# Holding a Helical Face of a MarR-Family Protein

Greasy side chains on helices offer a binder a broad surface, but here they sit among acidic ones. A good partner must cover leucine, valine and tryptophan without stranding its own polar groups or setting negative charge against negative charge. The target is a MarR family protein from Actinomycetes, a family best known as DNA-binding transcription regulators.

Target sequence: MPDGDDLLDSSFVRDLVRLLQAFDREILGLYDALDPADDPVLAEAARGFRSHWAGPLVRLHRHGPLTVRALADHADVTHSAMSQTVTALRRAGLVEDAPASATRDGRTRAVALTARGARLAPYCAAEWRATERTWLELDAELSHPLSAVVAELRAAVARRPLAQRLRAHLEEPGEAPVTGR

The binder is a 63-residue miniprotein that meets this surface with two helices, helix 1 and helix 2.

Starting binder, the first parent sequence: MELSEEEKKESFKDLYEFTKALAEKYFAQKIEKKGGEGAEEILKEKEDFLLILRYLFRPFIDS

Modelled complex:
């Protein structure tokens, strides 16, 4: 056993978290690598891009102006979280408030793409499709596809529940807890 | 093992849920170890990671 038994220092979960963060940085790298010489408007629009901006941009591109509530519902996040994202998008020049005439109430402000945001959103949509294909490609490339391994794990737990497996190990010699302390 | 498209989608959805649960435990333990002022930074890291995770798996969890 490692000295100190600190699961955080040698945790499989830490490694998984770091791997997925690295995947995100690779995707963001696509946006950072957009060459102003090839497309100056797109490259500038993508500056400082964050992965969670893609959903709102694609939704606005597809549906036109939407309220913060509608965007939050699509993303399955709180209104507060989406409001912060919209604020960041506005600061980046990618969205703007829609005119009051765009809503029947006149008090409920919709969010709309700017010209800059409208240039970026199709790239985000293409990147979404590429990401899906990449997951399926990686899955097929592995000797043991993740999709198959997860299905096997689900079947194994169904045959013998996790609690039963844990209980059996807790009953092993030397695992009994100290009583009377 | 040959899975249908729907079975693959369901497996990736399960993987998302499993990874989310593991990550929440990982960050909870990290917060406990740091304590105090460091906990706020770790909480922000957790929130950012959960957004990344949802984004990476969106083809399989977004209806």
């Amino acid at each position: 056993m490692p000295d100190g038994d600190d699961l955080l220092d040698s945790s499989f979960v830490r490694d998984l978290v770091r791997l997925l963060q690295a995947f995100d940085r690779e995707i963001l790298g696509l946006y950072d690598a957009l060459d102003p010489a090839d497309d100056p408007v797109l490259a500038e629009a993508a500056r400082g891009f964050r992965s969670h901006w893609a959903g709102p941009l694609v939704r606005l591109h597809r549906h036109g102006p939407l309220t913060v509530r509608a965007l939050a519902d699509h993303a399955d996040v709180t209104h507060s979280a989406m409001s912060q994202t919209v604020t960041a998008l506005r600061r980046a020049g990618l969205v703007e408030d829609a005119p009051a005439s765009a809503t029947r109430d006149g008090r409920t402000r919709a969010v709309a793409l700017t010209a800059r945001g409208a240039r970026l959103a199709p790239y985000c949509a293409a990147e979404w499709r590429a990401t899906e294909r990449t997951w399926l490609e990686l899955d097929a490339e592995l000797s043991h596809p993740l999709s198959a391994v997860v299905a096997e794990l689900r079947a194994a737990v169904a045959r013998r529940p996790l609690a039963q497996r844990l209980r059996a190990h807790l009953e092993e010699p030397g695992e009994a807890p100290v009583t009377g302390r | 093992m040959e899975l249908s498209e729907e079975e693959k989608k369901e497996s990736f959805k399960d993987l998302y849920e499993f990874t989310k649960a593991l990550a929440e435990k990982y960050f909870a333990q990290k917060i406990e170890k740091k304590g105090g002022e460091g906990a706020e930074e770790i909480l922000k890291e957790k929130e950012d990671f959960l957004l990344i995770l949802r984004y990476l798996f969106r083809p399989f969890i977004d209806s």

All structures and all effects on binding described here are computed by a structure prediction model, not measured in a laboratory. Whether any of these proteins really binds is unknown. Each mutant is compared with the current parent sequence and takes its place only if predicted to bind better.

## The middle of helix 2

The first mutant combines two replacements in the binder, Asp48 to Val and Ile52 to Asn. Asp48 only grazes the target's Arg50, while Ile52 packs against the target's Asp24. Due to this pair, the interaction is predicted to be undermined, and the parent sequence stays. The model settles on no reliable pose, so new contacts cannot be read. Asn offers less greasy surface than Ile, a possible cause, but the two replacements are not separated.

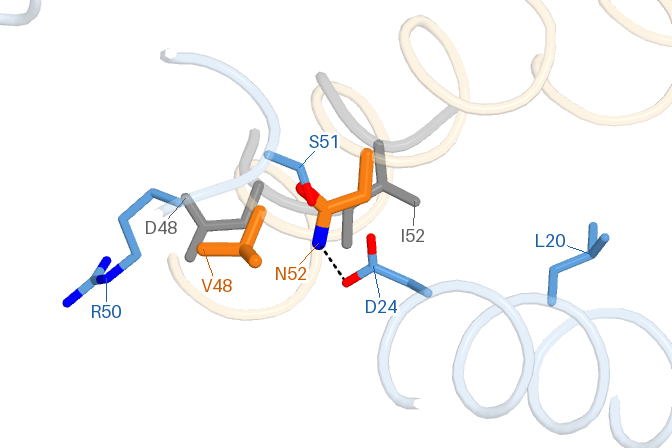
Asp48 to Val and Ile52 to Asn, with the old side chains gray, the new ones orange and the target's Leu20, Asp24, Arg50 and Ser51 blue. Throughout, dashed lines are the polar contacts of just the one model drawn; the description keeps to bonds found in a majority of the models.

The next mutant carries Leu56 to Arg. Leu56 packs on the target's Leu20 and Phe23, and its backbone hydrogen-bonds to Trp135. With Arg here, the binder is predicted to hold the target less firmly, and the parent sequence is kept. No dependable pose emerges. Arg is longer than Leu as well as charged, so it may not fit the space Leu occupies.

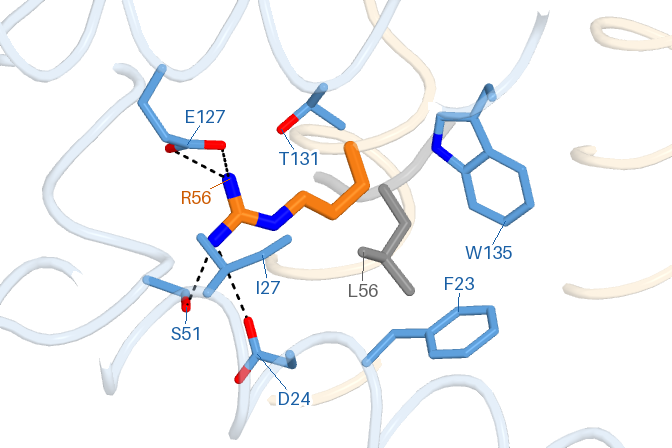
Leu56 to Arg, near the target's Phe23, Asp24, Ile27, Ser51, Glu127, Thr131 and Trp135.

Leu56 changes again, this time to Gln, together with Phe27 to Gly on helix 1. Phe27 makes only slight contact with the target's Val17. The predicted affinity conferred by this pair trails that of the parent sequence by a wide margin, so nothing is carried forward. The pose is too uncertain to interpret. Gly tends to loosen a helix and Gln is more polar than Leu; either could contribute, and neither can be singled out.

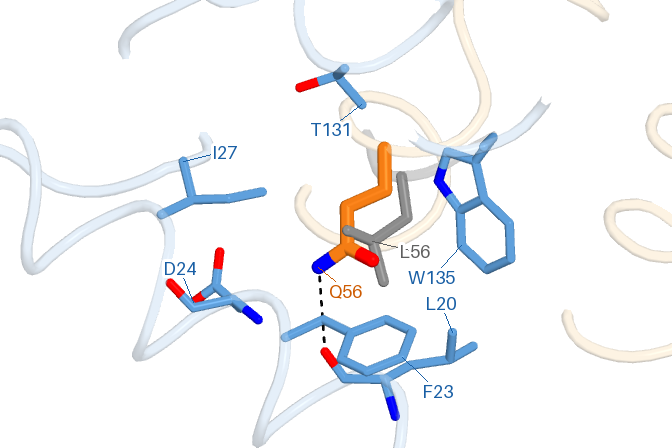
Leu56 to Gln, near the target's Leu20, Phe23, Asp24, Ile27, Thr131 and Trp135.

A subtler replacement follows: Leu56 to Ile, alone. The contacts at stake are again Leu20, Phe23 and the backbone bond to Trp135. Due to Ile, the interaction is predicted to be undermined, and the parent sequence remains. Again no trustworthy pose results. Ile is as greasy as Leu but branches closer to the backbone, so side-chain shape may matter here.

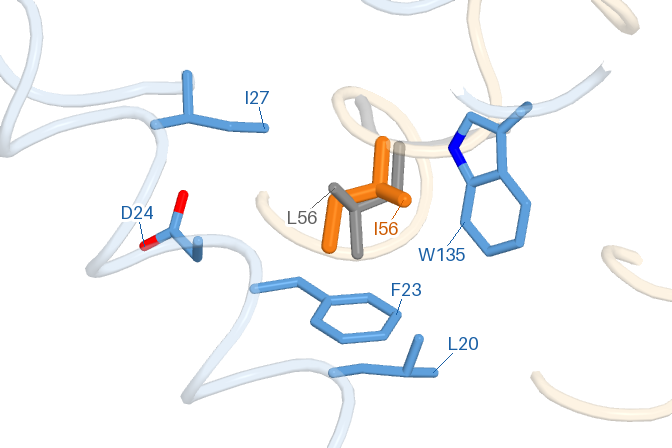
Leu56 to Ile, near the target's Leu20, Phe23, Asp24, Ile27 and Trp135.

## Across both helices

One mutant now joins Thr19 to Tyr on helix 1 with Arg58 to Val on helix 2. Thr19 packs on the target's Leu16; Arg58 forms a salt bridge with the target's Glu127 and lies against Trp128. With both changes, the binder is predicted to hold the target far less firmly, and the parent sequence stands. The contacts cannot be resolved. Val is shorter than Arg and uncharged, while Tyr is much bulkier than Thr; the blame cannot be divided.

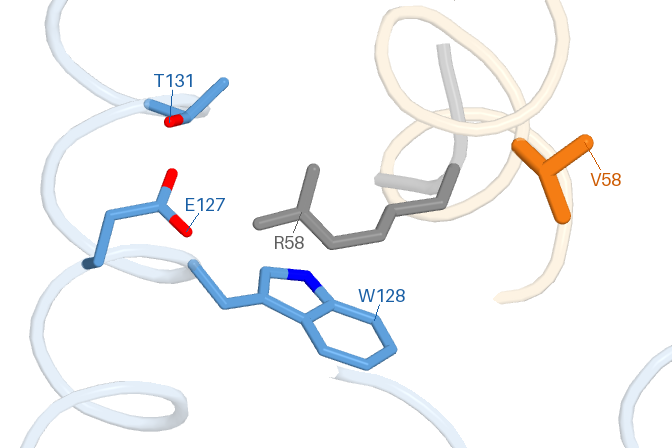
Arg58 to Val, laid onto the parent's pose, near the target's Glu127, Trp128 and Thr131.

On helix 2, Phe49 to Trp is paired with Leu51 to Asn. Phe49 packs on the target's Val17, Leu20 and Gln21, and Leu51 on His52. The predicted affinity conferred by the pair trails that of the parent sequence, which is retained. The model commits to no pose. Trp is larger than Phe, and Asn is more polar than Leu, so either site could be responsible.

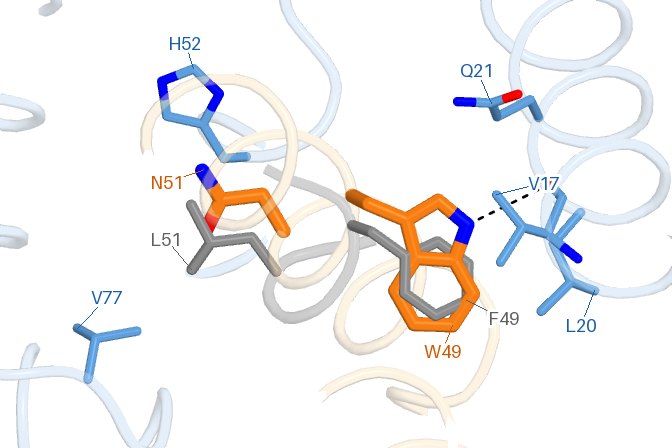
Phe49 to Trp and Leu51 to Asn, near the target's Val17, Leu20, Gln21, His52 and Val77.

## The tryptophan side of helix 2

Leu56 to Glu comes with Arg58 to Met. The parent residues contact Leu20, Phe23 and Trp135 from position 56, and Glu127 and Trp128 from position 58. Due to this pair, the interaction is predicted to be essentially undisturbed, and the parent sequence stays in place. Glu56 keeps Leu20 and the backbone bond to Trp135 but loses Phe23; its side chain hydrogen-bonds to the backbone of Asp24, whose like charge lies close by. Met58 keeps Trp128 without the salt bridge. Elsewhere, the binder's Phe18 gains Leu153 and its Phe12 loses Ser147. Gains and losses may roughly cancel.

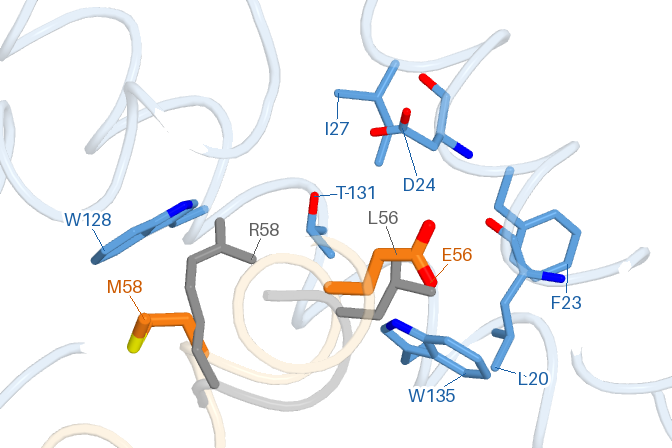
Leu56 to Glu and Arg58 to Met, near the target's Leu20, Phe23, Asp24, Ile27, Trp128, Thr131 and Trp135.

Next come Ile52 to Ala and Phe57 to Tyr. Ile52 packs on the target's Asp24 and Phe57 on its Trp135. With these replacements, the binder is predicted to hold the target less firmly, and the parent sequence is kept. Both new residues retain their partners, and the binder's Leu15 even gains Leu146, so the contacts do not explain the loss. Ala's smaller greasy surface is one possibility.

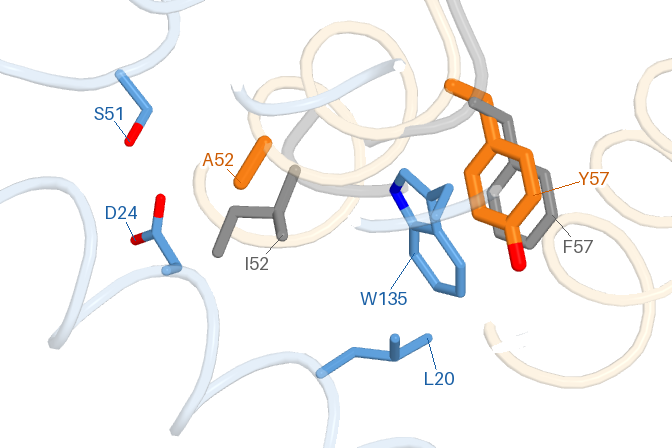
Ile52 to Ala and Phe57 to Tyr, near the target's Leu20, Asp24, Ser51 and Trp135.

## The first turns of helix 1

Phe12 to Pro alters helix 1, where Phe12 packs on the target's Asp139 and Ser147. The predicted affinity conferred by Pro trails that of the parent sequence by a large margin, and the parent remains. No usable pose is returned. Pro commonly disrupts a helix and also removes the aromatic ring, which together offer a likely reason.

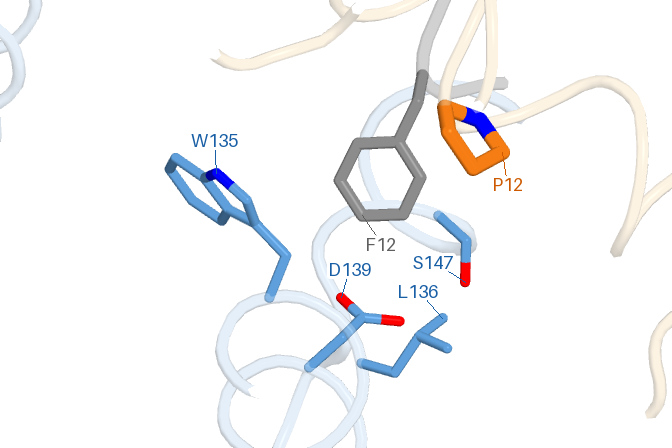
Phe12 to Pro, near the target's Trp135, Leu136, Asp139 and Ser147.

Nearby, Glu5 to Tyr replaces a residue with no steady target contact. Due to Tyr, the interaction is predicted to be reinforced, and this mutant becomes the parent sequence. Tyr5 hydrogen-bonds to the target's Glu132 and packs on it and Leu136. The binder's Leu22 also gains the target's Phe12, and Pro59 gains Thr131, while Lys33 loses Leu8. Exchanging a negative charge for an aromatic residue that can hydrogen-bond plausibly suits a surface combining Glu132 with Leu136.

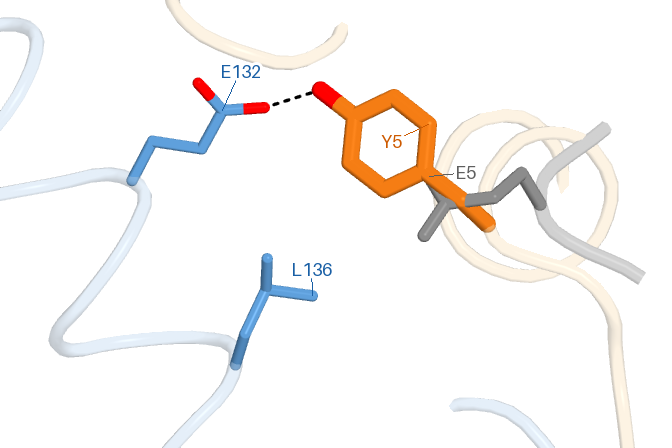
Glu5 to Tyr, near the target's Glu132 and Leu136.

## The flanks and the aromatic anchors

The new parent receives Tyr26 to Glu on helix 1 and Arg54 to Ser on helix 2. Tyr26 packs on the target's Val13 and Arg14; Arg54 hydrogen-bonds to the backbone of His74 and Ala75 and packs on Ala75. With both changes, the binder is predicted to hold the target far less firmly, and the parent sequence stays. Glu26 keeps only Val13, and Ser54 only the bond to Ala75's backbone. The binder's Tyr16 gains a hydrogen bond to Asp76 and Thr19 gains Leu16, but Glu17 now sits near Asp76's like charge. Leu22 loses the target's Phe12, Arg58 its salt bridge with Glu127, and Pro59 its Thr131 contact. Smaller or less greasy side chains at both sites may weaken the packing.

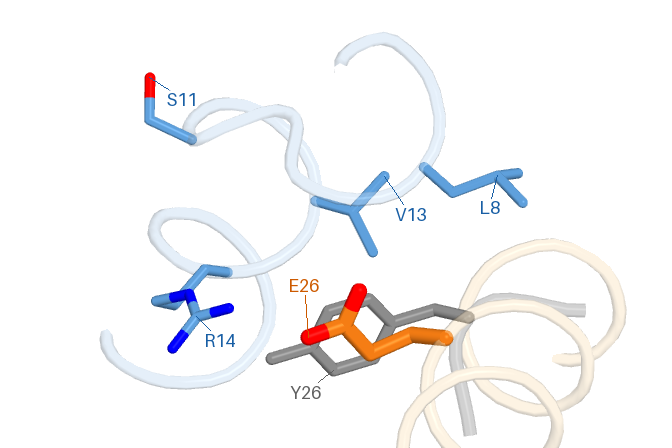
Tyr26 to Glu, near the target's Leu8, Ser11, Val13 and Arg14.

Glu45 to Ala and Leu51 to Phe share the next mutant. Glu45 has only marginal contact with the target's Gln21, while Leu51 packs on His52. The predicted affinity conferred by the pair falls far short of that of the parent sequence, which is retained. Phe51 still meets His52, and Ala45 touches nothing steadily. Farther along helix 2, Arg54 loses its packing on Ala75, Arg58 its salt bridge with Glu127, and Pro59 its contact with Thr131. The bulkier Phe may disturb these neighbors, though Glu45's part is not isolated.

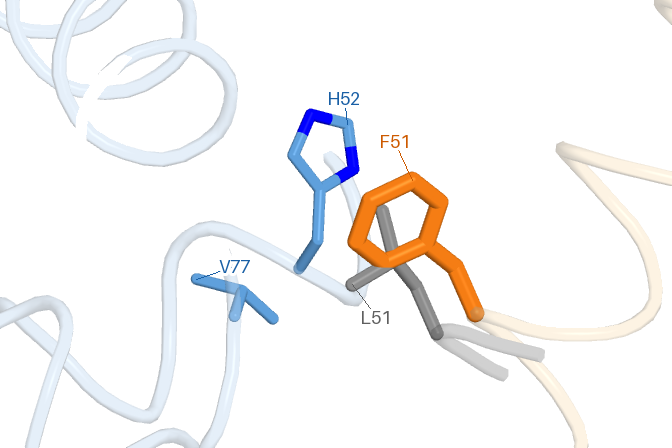
Leu51 to Phe, near the target's His52 and Val77.

Two anchors near the target's tryptophans change together: Phe12 to Leu and Pro59 to Tyr. Phe12 packs on Trp135, Asp139 and Ser147; Pro59 packs on Trp128, Thr131 and Glu132. Due to these replacements, the interaction is predicted to be severely undermined, and the parent sequence persists. The pose is left undefined. Leu lacks Phe's aromatic ring and Tyr is bulkier than Pro, but their effects cannot be separated.

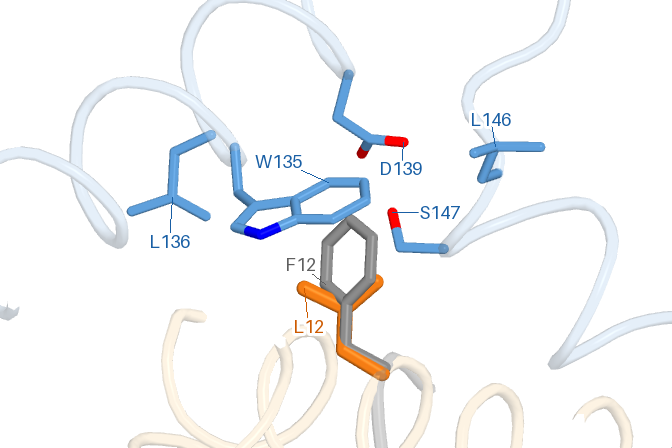
Phe12 to Leu, near the target's Trp135, Leu136, Asp139, Leu146 and Ser147.

The following mutant has Lys33 to Arg and Tyr55 to Phe. Lys33 lightly brushes the target's Asp5; Tyr55 packs on Ile27, Ser51 and Ala54 and hydrogen-bonds to Glu127. With this pair, the binder is predicted to hold the target more firmly, and it becomes the parent sequence. Arg33 packs on Leu8. Phe55 keeps all three packing partners but gives up the hydrogen bond, while Arg54 loses its packing on Ala75. Phe has no hydroxyl needing a polar partner, which may suit position 55, though Arg33 could share the benefit.

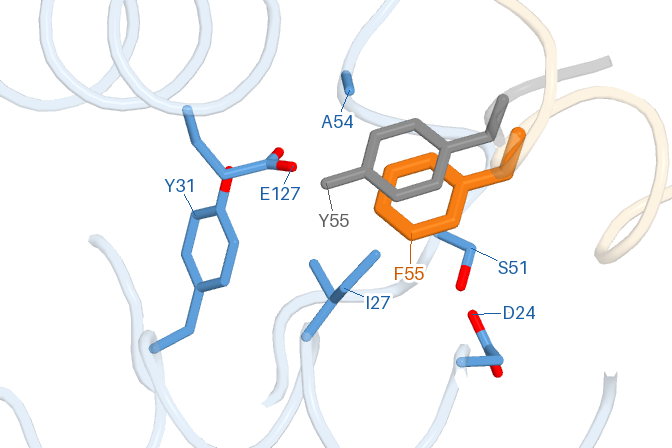
Tyr55 to Phe, near the target's Asp24, Ile27, Tyr31, Ser51, Ala54 and Glu127.

Helix 1 then takes Ser11 to Asp and Tyr26 to Phe. Ser11 hydrogen-bonds to the backbone of the target's Ser147 and packs on Ser147 and Val150; Tyr26 packs on Leu8, Val13 and Arg14. The predicted affinity conferred by the pair trails that of the parent sequence by far, and the parent is unchanged. Asp11 gains a salt bridge with Arg154 but loses the backbone bond and Val150. Phe26 keeps its three partners. The binder's Phe12 gains Leu136, while Leu3 and Lys8 lose Ser147. These shifts hint at position 11, where a charge may fit less well than a small polar group, but do not prove it.

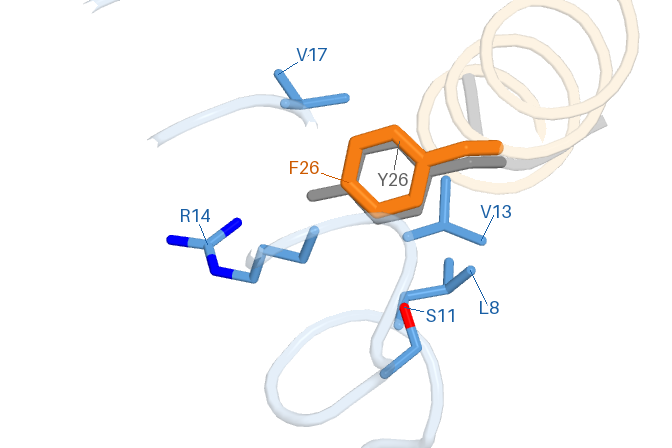
Tyr26 to Phe, near the target's Leu8, Ser11, Val13, Arg14 and Val17.

## Charge, hydroxyl and greasy surface

Lys9 to Arg is now combined with Phe55 to Tyr. Lys9 barely reaches the target's Glu132, and Phe55 packs on Ile27, Ser51 and Ala54. Due to this pair, the interaction is predicted to be undermined, and the parent sequence stays. Yet Arg9 forms a salt bridge with Glu132, and Tyr55 keeps its packing and regains the hydrogen bond to Glu127. The contacts therefore do not account for the result; a cost of burying polar groups is one possible reason.

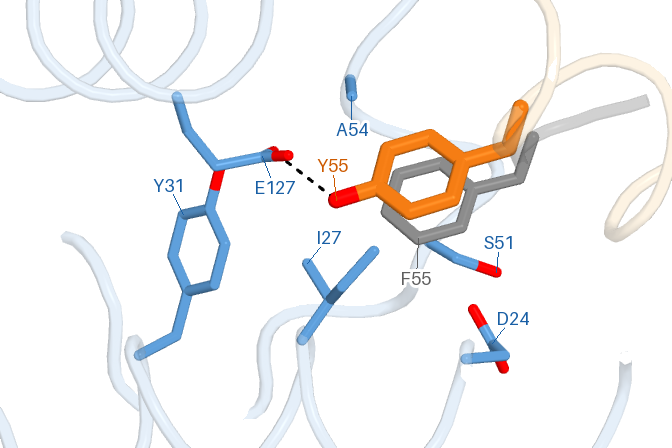
Phe55 to Tyr, near the target's Asp24, Ile27, Tyr31, Ser51, Ala54 and Glu127.

Phe18 to Ile and Thr19 to Ile sit side by side on helix 1. Phe18 packs on the target's Leu153, while Thr19 lightly touches Leu16 and Leu20. With both replacements, the binder is predicted to hold the target more firmly, and this mutant becomes the parent sequence. Ile19 now packs on both leucines, whereas Ile18 retains only a faint contact with Leu153. Greasy Ile19 probably suits its leucine neighbors better than polar Thr, though the pair was not split.

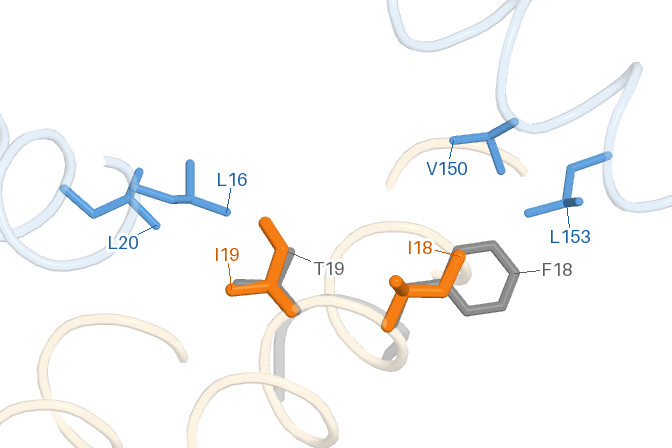
Phe18 to Ile and Thr19 to Ile, near the target's Leu16, Leu20, Val150 and Leu153.

## The final complex

This last parent is the best design overall, predicted to bind far better than the starting binder. It carries Tyr5, Ile18, Ile19, Arg33 and Phe55.

Final binder: MELSYEEKKESFKDLYEIIKALAEKYFAQKIERKGGEGAEEILKEKEDFLLILRFLFRPFIDS

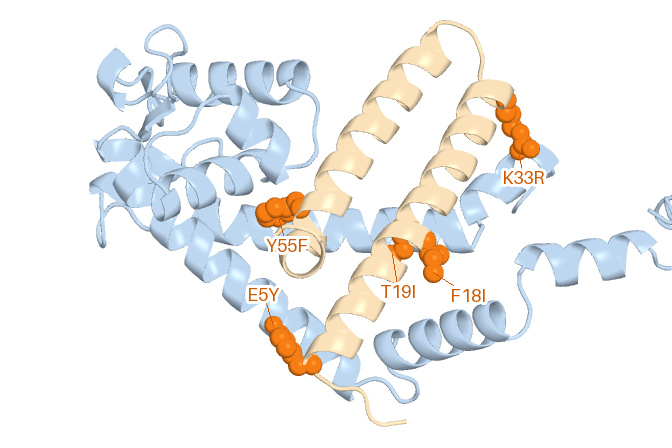
The whole final complex, with the target pale blue, the binder pale orange and the side chains that differ from the start shown as orange spheres.

## What this target wants from a binder

The predictions favor a greasy, well-shaped core with polar groups placed sparingly around it. On helix 2, Phe49, Ile52, Phe55, Leu56 and Phe57 cover the target's Val17, Leu20, Phe23, Ile27 and Trp135, along with polar neighbors. Position 56 is best left as Leu: Arg or Ile alone is predicted to weaken binding, though Glu with Met58 comes out about even, so polarity alone is not the rule. Phe at 55 is favored over Tyr in both directions tried, each time alongside another change.

On helix 1, Phe12 is an aromatic anchor beside Trp135, and Pro there is strongly disfavored. Tyr5 is the clearest gain, meeting Glu132 and Leu136 where Glu found no steady partner. Position 19 appears to want a mid-sized greasy residue facing Leu16 and Leu20, and position 26 an aromatic one over Leu8 and Val13. Ser11 looks worth keeping for its bond to the backbone of Ser147.

What to avoid is helix-breaking residues in the contact helices, extra bulk at positions 19 and 51, and the assumption that a new salt bridge or hydrogen bond must help. Several of these lessons rest on paired replacements, so they are best treated as leads to test one residue at a time.